Changes to a nanobody against single-stranded DNA-binding protein

The site on this single-stranded DNA-binding protein poses a problem of mixed chemistry. A strand and loop present an aromatic ring, basic side chains and exposed backbone, while a nearby helix carries both positive and negative charge. A binder has to cover the nonpolar surface without leaving polar groups short of partners. All structures and outcomes here are computed, not measured.

Target sequence: MNSVQILGNLARDPEVRFTKTGRAVASFTVAATNTYFDSTTNEQKEQTAFINCVAWGKLGEAAGNLRKGSRCFVEGRLNTRSYETQDGQKRYVTEVVANFVGTSLDTQNTDSFGGGSSNFDNFGSSNDENIPF

Starting nanobody: QVQLQESGGGLVQPGGSLRLSCAASGSDFDIYSMGWYRQAPGKQREQVATIGYLGTTFYADSVKGRFTISRDNAKNTVYLQMNSLKPEDTAVYYCNAYYSDRYGREYTSWGQGTQVTVSS

Computed backbone of the complex, before any changes:
């Protein structure tokens, strides 16, 4: 089995490119932060993992509309690929190939950074104009 | 499957402008990624510009700042505005449409091409 679920925030704006046949691909990095208690130092500490993700096709172009700091969920699989640097060194990168990308729900608009007026304190809240089903 | 027909090519002097149009017929234009490609004699076909179904654009480095791709979903048409044309832009320009369905099947359509010639 090869399945990954990541919840976090985008570390930077996504990058969208198109293959020579016209297929979209988006690259983005999810910052997933865990908080834990270190009993040896008696302190609360944080660890952040920066997870490289790619999304293809329609999902990719849609994911490209996210921004730095957007709260997102990614479901997909791990994939490893290689490339050469300018110096000719072979490098390996592991990334999540997304099957699904989701974002936080929100019932109110956010201001310029979402400061203090939202009933949800979620970063990256959406416009409520989409509420009716 | 979508059918594509290019128009707007022709002969133009260096520094001139042309607007290419690609009219699409068939199903569901708004779900396709649309693009312009070109092929000069003796060279391989190269990507010029692409516009995704959400409006995201991409340009080859050789045309950035001079060419603009746009789409009009109401008219099922994609455009390439070509400004500051150079002799090296001389090529047959092809319209392309790309779509991948929910099962991963890929659909690609090409137009017949339109000639652009930039010469004095």

Numbering is sequential along each chain and follows no antibody scheme. At the start, the binder's CDR2 spans target Val16 and Phe18 on the strand and Lys58, Glu61 and Ala62 on the helix. Framework Tyr37 meets target Lys20, and CDR3 Tyr98 lies against target Thr21, Gly22 and Arg23. Every change is to the binder, and each candidate is built from and compared with the best design so far.

1. p.Tyr53Gln is predicted to be beneficial. In CDR2, the tyrosine packs against target Lys58 and Glu61 and hydrogen-bonds to the Lys58 backbone. Glutamine retains only the Lys58 packing and its own backbone bond to Glu61. Meanwhile, binder Leu54 takes over from Tyr99 against Lys58, and Ser33 gains a hydrogen bond to the backbone of target Gly22. The slimmer side chain may let neighbouring loops settle better. Gln53 is carried forward.

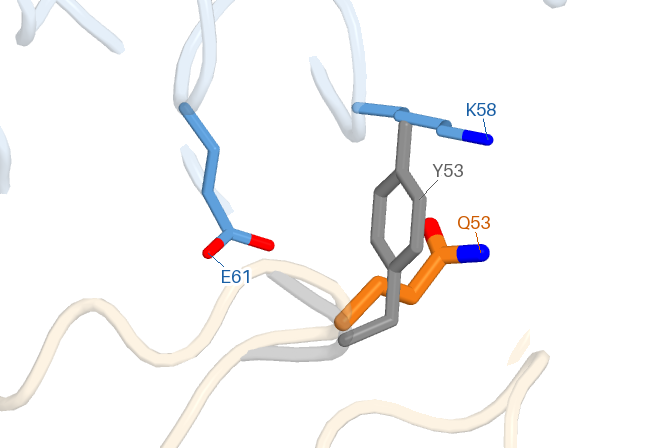
p.Tyr53Gln near target Lys58 and Glu61, with the old binder overlaid on the new pose, the old side chain gray, the new one orange and target residues blue. Only one of the repeated predictions is pictured each time, with dashes for its possible hydrogen bonds; the text counts only contacts that most of the models share.

2. With p.Gly55Ala + p.Phe58Tyr, the nanobody is less likely to bind, by the model. Both CDR2 positions keep their contacts: the backbone of 55 bonds to target Glu61, and the ring at 58 rests on target Phe18. The contacts therefore do not explain the decline, and neither change is kept.

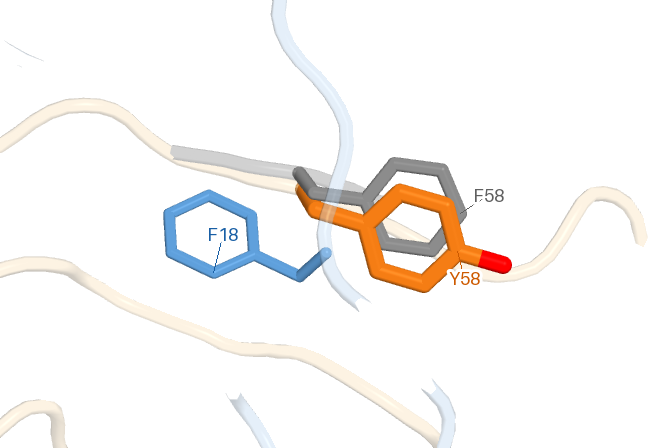
p.Phe58Tyr beside target Phe18.

3. p.Thr56Ile + p.Phe58Ser is predicted to be strongly deleterious. CDR2 Thr56 packs against target Val16, Phe18 and Glu61, and hydrogen-bonds to Glu61 through both backbone and side chain. Isoleucine lacks the hydroxyl, and serine at 58 removes the ring that meets Phe18. Either loss could explain why the model finds no reliable placement.

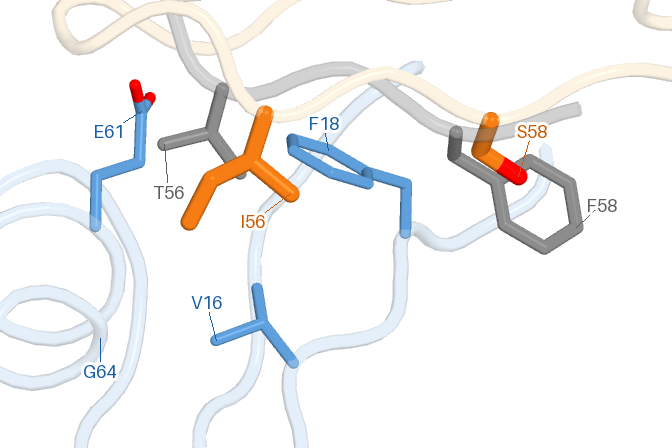
p.Thr56Ile + p.Phe58Ser with target Val16, Phe18, Glu61 and Gly64.

4. p.Gly52Ala makes binding less likely, by the model. This CDR2 glycine only grazes target Phe18 and Glu61, yet adding a methyl group leaves the docking uncertain. Space may be tight here, or the loop may need a backbone shape that glycine adopts more easily. Gly52 stays.

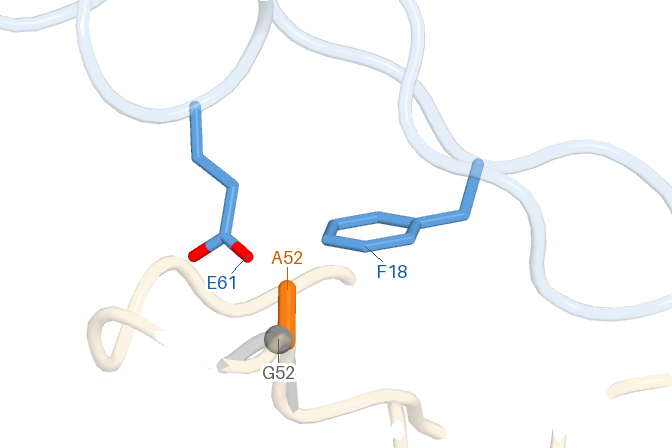
p.Gly52Ala overlaid on the earlier pose, near target Phe18 and Glu61.

5. The prediction for p.Leu54Thr + p.Arg102Gln is sharply deleterious, and no convincing complex forms. CDR2 Leu54 covers target Lys58, Glu61 and Ala62, a stretch of helix that the shorter, more polar threonine may cover poorly. CDR3 Arg102 has no steady target contact, but its replacement could also contribute.

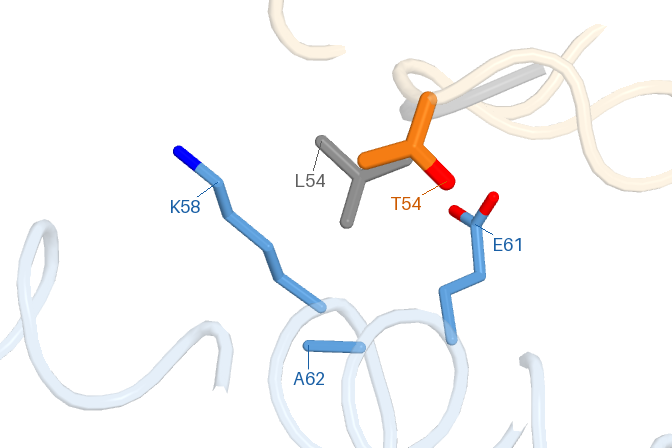
p.Leu54Thr overlaid on the earlier pose, near target Lys58, Glu61 and Ala62.

6. p.Thr56Asn + p.Phe58Leu leaves the nanobody much less likely to bind, by the model. Asparagine can donate a hydrogen bond but lacks threonine's compact branched shape, and leucine is nonpolar but has no flat ring for target Phe18. Preserving general character at both positions seems insufficient, as no dependable pose emerges.

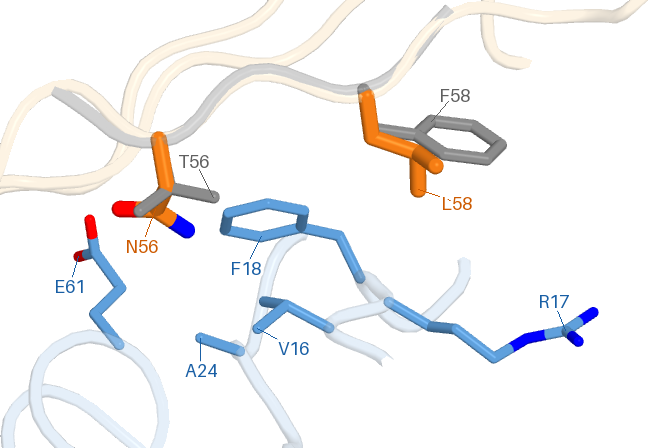
p.Thr56Asn + p.Phe58Leu overlaid on the earlier pose, with target Val16, Arg17, Phe18, Ala24 and Glu61.

7. p.Arg102Ser is predicted to be deleterious. The arginine has no lasting partner on the target, so contacts cannot explain why the placement becomes doubtful. An effect on CDR3 shape or overall charge is possible, and might also apply to the glutamine in candidate 5. Arg102 stays.

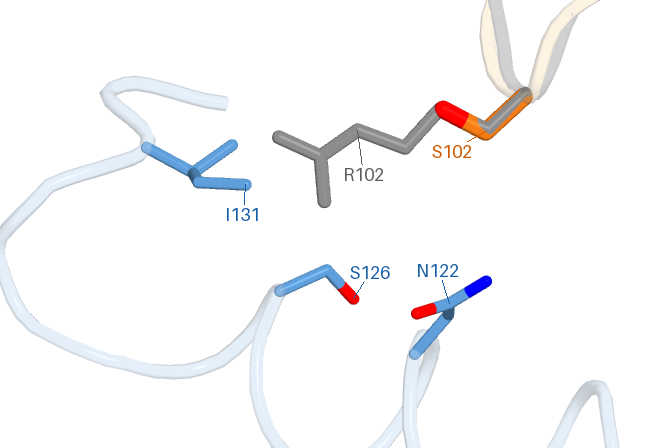
p.Arg102Ser overlaid on the earlier pose, with target Asn122, Ser126 and Ile131.

8. For p.Ser33Tyr + p.Leu54Tyr, the model makes binding far less likely. CDR1 Ser33 bonds to the backbone of target Gly22, and Leu54 fits against the helix. Large rings could crowd either spot, although without a trustworthy pose this remains an inference.

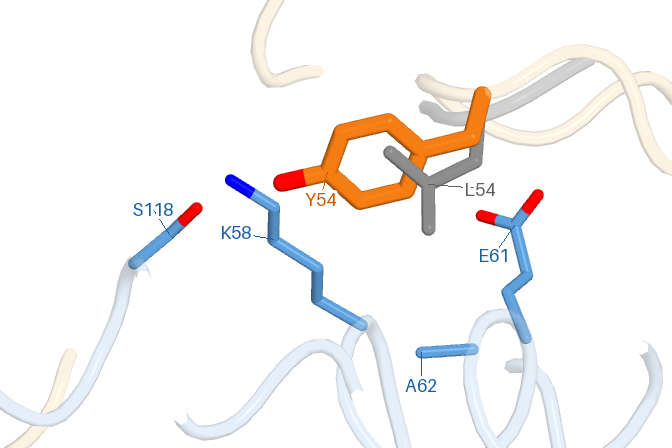
p.Leu54Tyr overlaid on the earlier pose, with target Lys58, Glu61, Ala62 and Ser118.

9. p.Thr50Gln + p.Tyr107His is predicted to be strongly beneficial. In CDR2, threonine packs only against target Phe18, whereas the longer glutamine also reaches Gly22. Binder Tyr37 loses its packing against target Lys20. CDR3 position 107 makes no steady contact as either residue, so the added reach at 50 is the more visible explanation, though it is not tested alone. Both changes are carried forward.

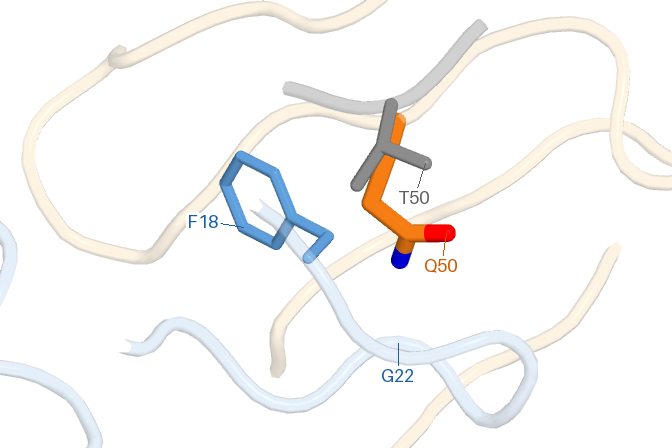
p.Thr50Gln beside target Phe18 and Gly22.

10. p.Gln53Ser + p.Thr56Arg is heavily deleterious in the prediction, with no settled pose. Serine offers less surface to target Lys58. Arginine could in principle pair with target Glu61, but it is probably too long for the space threonine occupies beside Val16 and Phe18. The two effects cannot be separated.

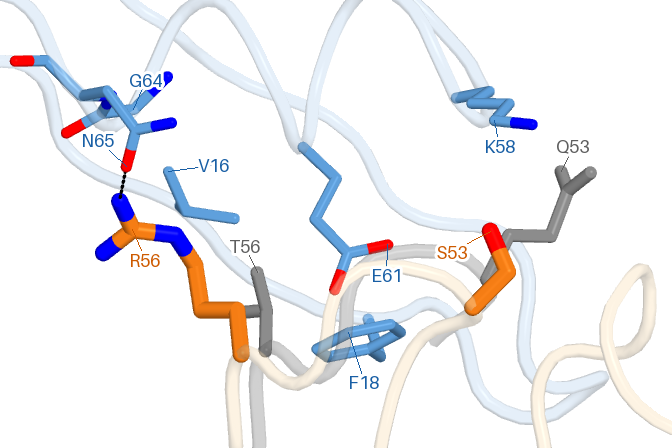
p.Gln53Ser + p.Thr56Arg with target Val16, Phe18, Lys58, Glu61, Gly64 and Asn65.

11. By the model, p.Ser33Ile + p.Thr56Gly is much less likely to bind. The changes remove the hydroxyls that serve target Gly22 and Glu61, and glycine also gives up the side-chain packing at 56. The model cannot place the binder with confidence, plausibly because both the loop and the helix lose a partner.

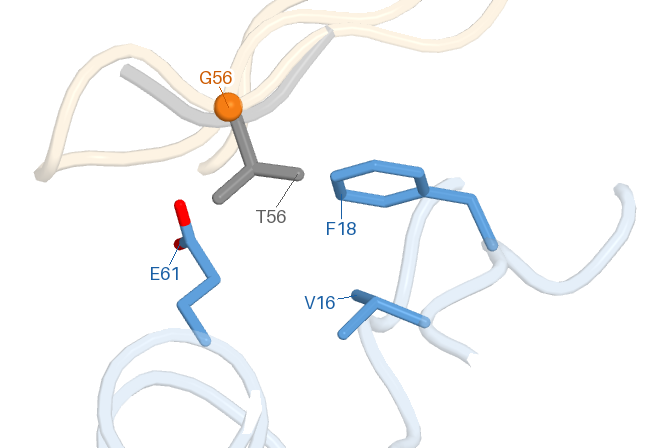
p.Thr56Gly overlaid on the earlier pose, near target Val16, Phe18 and Glu61.

12. p.Asp30Ser + p.Gln50Thr is predicted to be strongly deleterious. Threonine at 50 keeps target Phe18 but loses Gly22, and binder Tyr37 again packs against target Lys20, reversing the contact shifts of candidate 9. Since His107 is still present, this supports a role for Gln50. CDR1 position 30 has no steady contact before or after, but its lost charge may also matter.

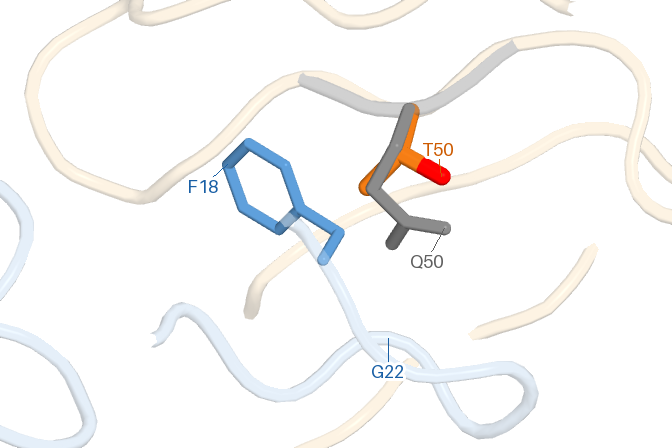
p.Gln50Thr near target Phe18 and Gly22, with the old binder overlaid on the new pose.

13. With p.Ser33Asp + p.Tyr98Glu, binding becomes far less likely, by the model, and the pose is unresolved. Acidic groups might seem suited to a loop flanked by target Lys20 and Arg23. However, Ser33 bonds to backbone and Tyr98 packs along Thr21, Gly22 and Arg23, so a carboxylate at either position may shed water without finding a good partner.

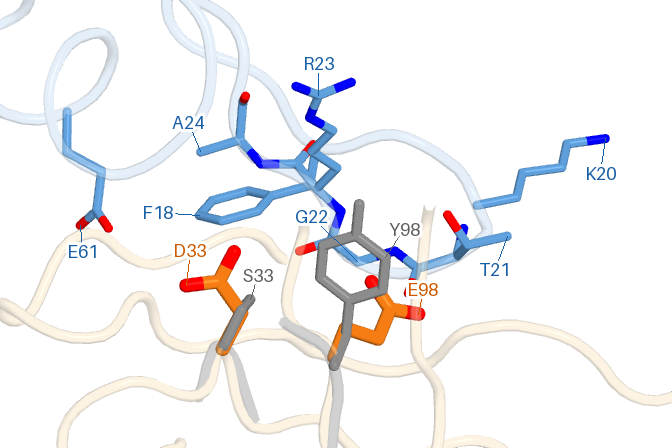
p.Ser33Asp + p.Tyr98Glu overlaid on the earlier pose, with target Phe18, Lys20, Thr21, Gly22, Arg23, Ala24 and Glu61.

14. The model predicts p.Tyr98Asn + p.Tyr99Arg to be beneficial. Asn98 keeps the packing against target Gly22 and Arg23 and trades packing on Thr21 for a hydrogen bond to its backbone. Binder Tyr37 regains its Lys20 packing and bonds to the Gly22 backbone, while Ser100 bonds to Arg23. A small neutral amide may let the target loop nestle closer. Position 99 has no steady contact before or after, and its share is unknown. Both CDR3 changes are carried forward.

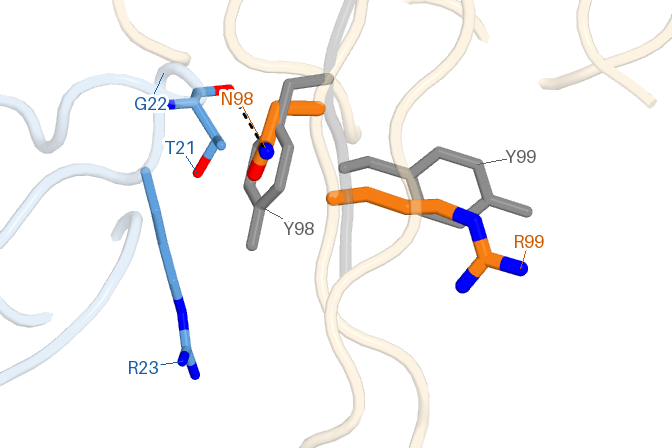
p.Tyr98Asn + p.Tyr99Arg with target Thr21, Gly22 and Arg23.

15. p.Ile51Gly + p.Gly104Arg is predicted to be deleterious. In CDR3, Gly104 only brushes target Arg23, whereas Arg104 bonds to it through its own backbone and also hydrogen-bonds to target Asn99. CDR2 position 51 loses its faint touch on target Phe18. Removing the isoleucine may loosen CDR2 enough to outweigh the new bonds, but neither change is isolated.

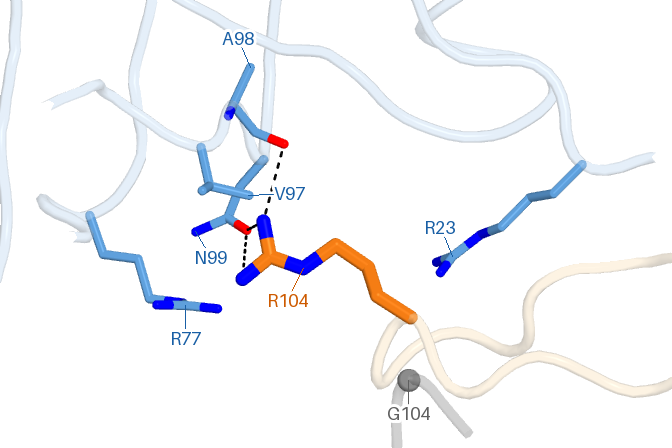
p.Gly104Arg with target Arg23, Arg77, Val97, Ala98 and Asn99.

16. p.Gln50Ile + p.Phe58Arg lowers the modelled likelihood of binding. Both new residues still touch target Phe18, and Arg58 adds a hydrogen bond to the backbone of target Val16. However, Ile50 does not reach Gly22, and binder Ser33 loses its bond there. As in candidate 12, a shorter branched residue at 50 accompanies a looser hold on the loop, though losing the ring at 58 may count too.

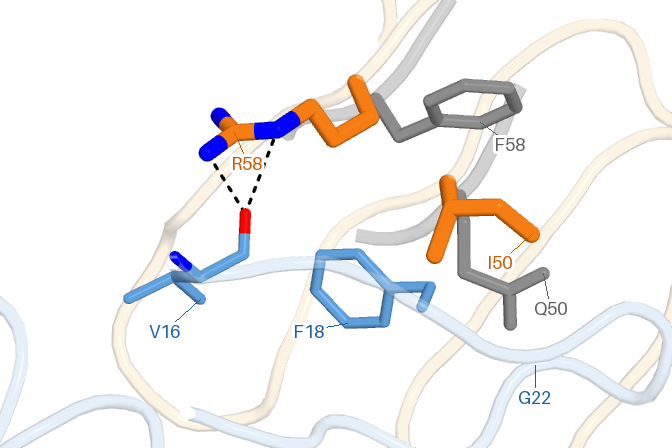
p.Gln50Ile + p.Phe58Arg with target Val16, Phe18 and Gly22.

17. p.Gly52Leu + p.Ser100Asp is predicted to be severely deleterious. Leu52 packs against target Phe18, Ala24 and Glu61, and Asp100 turns the hydrogen bond to Arg23 into a salt bridge. Binder Gln47, Phe58 and Thr108 gain packing on target Phe18, Val16 and Thr21, respectively. Yet Ser33 loses its Gly22 bond, and Tyr37 loses both its packing and its bond at Lys20. Together with candidate 4, this suggests that bulk at 52 disturbs the fit, although Asp100 may contribute.

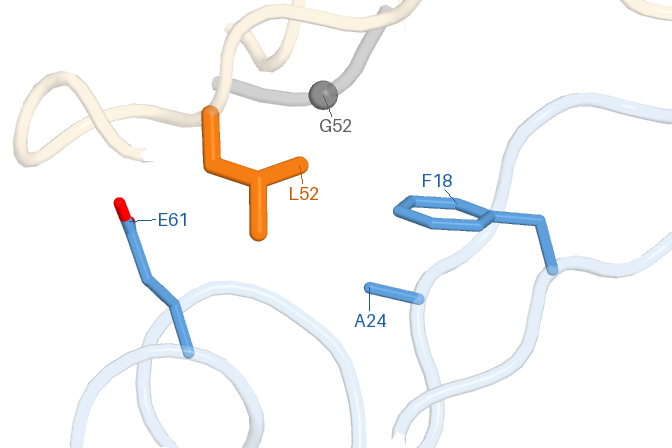
p.Gly52Leu among target Phe18, Ala24 and Glu61.

18. p.Thr56Ser + p.Asn98Lys is much less likely to bind, by the model, which finds no credible pose. Serine keeps a hydroxyl for target Glu61 but lacks the methyl that probably aids packing on Phe18. Lysine replaces the amide bonded to the Thr21 backbone and puts a positive charge near target Arg23. Either could be responsible.

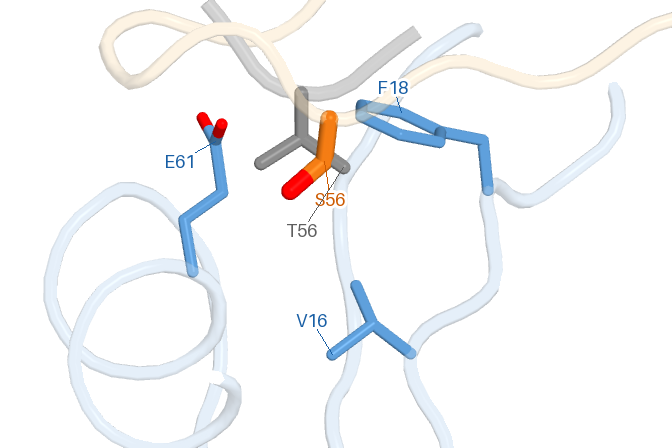
p.Thr56Ser overlaid on the earlier pose, near target Val16, Phe18 and Glu61.

The best design overall is candidate 14, which carries p.Thr50Gln + p.Tyr53Gln + p.Tyr98Asn + p.Tyr99Arg + p.Tyr107His. By the model it is far more likely to bind than the starting nanobody, although confidence in its interface is only moderate.

Final nanobody: QVQLQESGGGLVQPGGSLRLSCAASGSDFDIYSMGWYRQAPGKQREQVAQIGQLGTTFYADSVKGRFTISRDNAKNTVYLQMNSLKPEDTAVYYCNANRSDRYGREHTSWGQGTQVTVSS

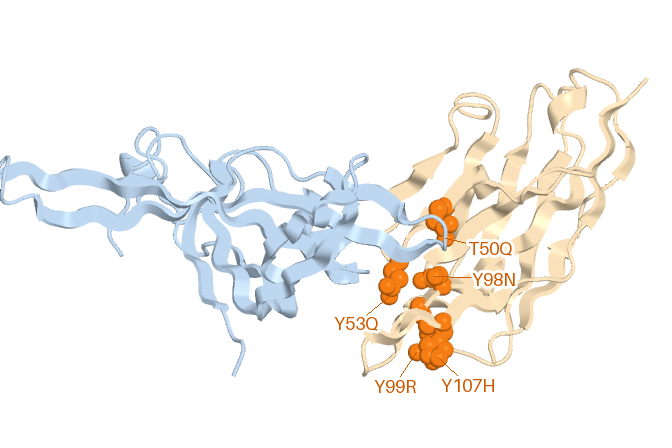
The whole final complex, with the target pale blue, the binder pale orange and side chains that differ from the start as orange spheres.

The predictions favor a binder that holds the target's strand, loop and helix together. At the helix, they favor Gln53 against target Lys58, medium-sized nonpolar Leu54 across Lys58, Glu61 and Ala62, and the backbone of binder residues 53 to 56 bonding to Glu61. Thr56 bridges to the strand with both a hydroxyl and a methyl, while binder Phe58 and Gln50 cover target Phe18, the glutamine reaching on to Gly22.

Along the target loop, the predictions favor neutral hydrogen-bonding side chains. Binder Ser33, Tyr37, Gln47 and Asn98 engage the backbone from Thr19 to Gly22, with Ser100 bonding to Arg23 and Glu106 contacting Thr21 and Arg23.

They disfavor adding a side chain at Gly52 and replacing Arg102 with serine. On the weaker evidence of paired changes, they also disfavor replacing Ser33, Leu54, Thr56 or Phe58, short branched residues at 50, and charge at 98. New contacts, even a salt bridge, appear to be a poor trade when they come at the cost of hydrogen bonds to the loop's backbone.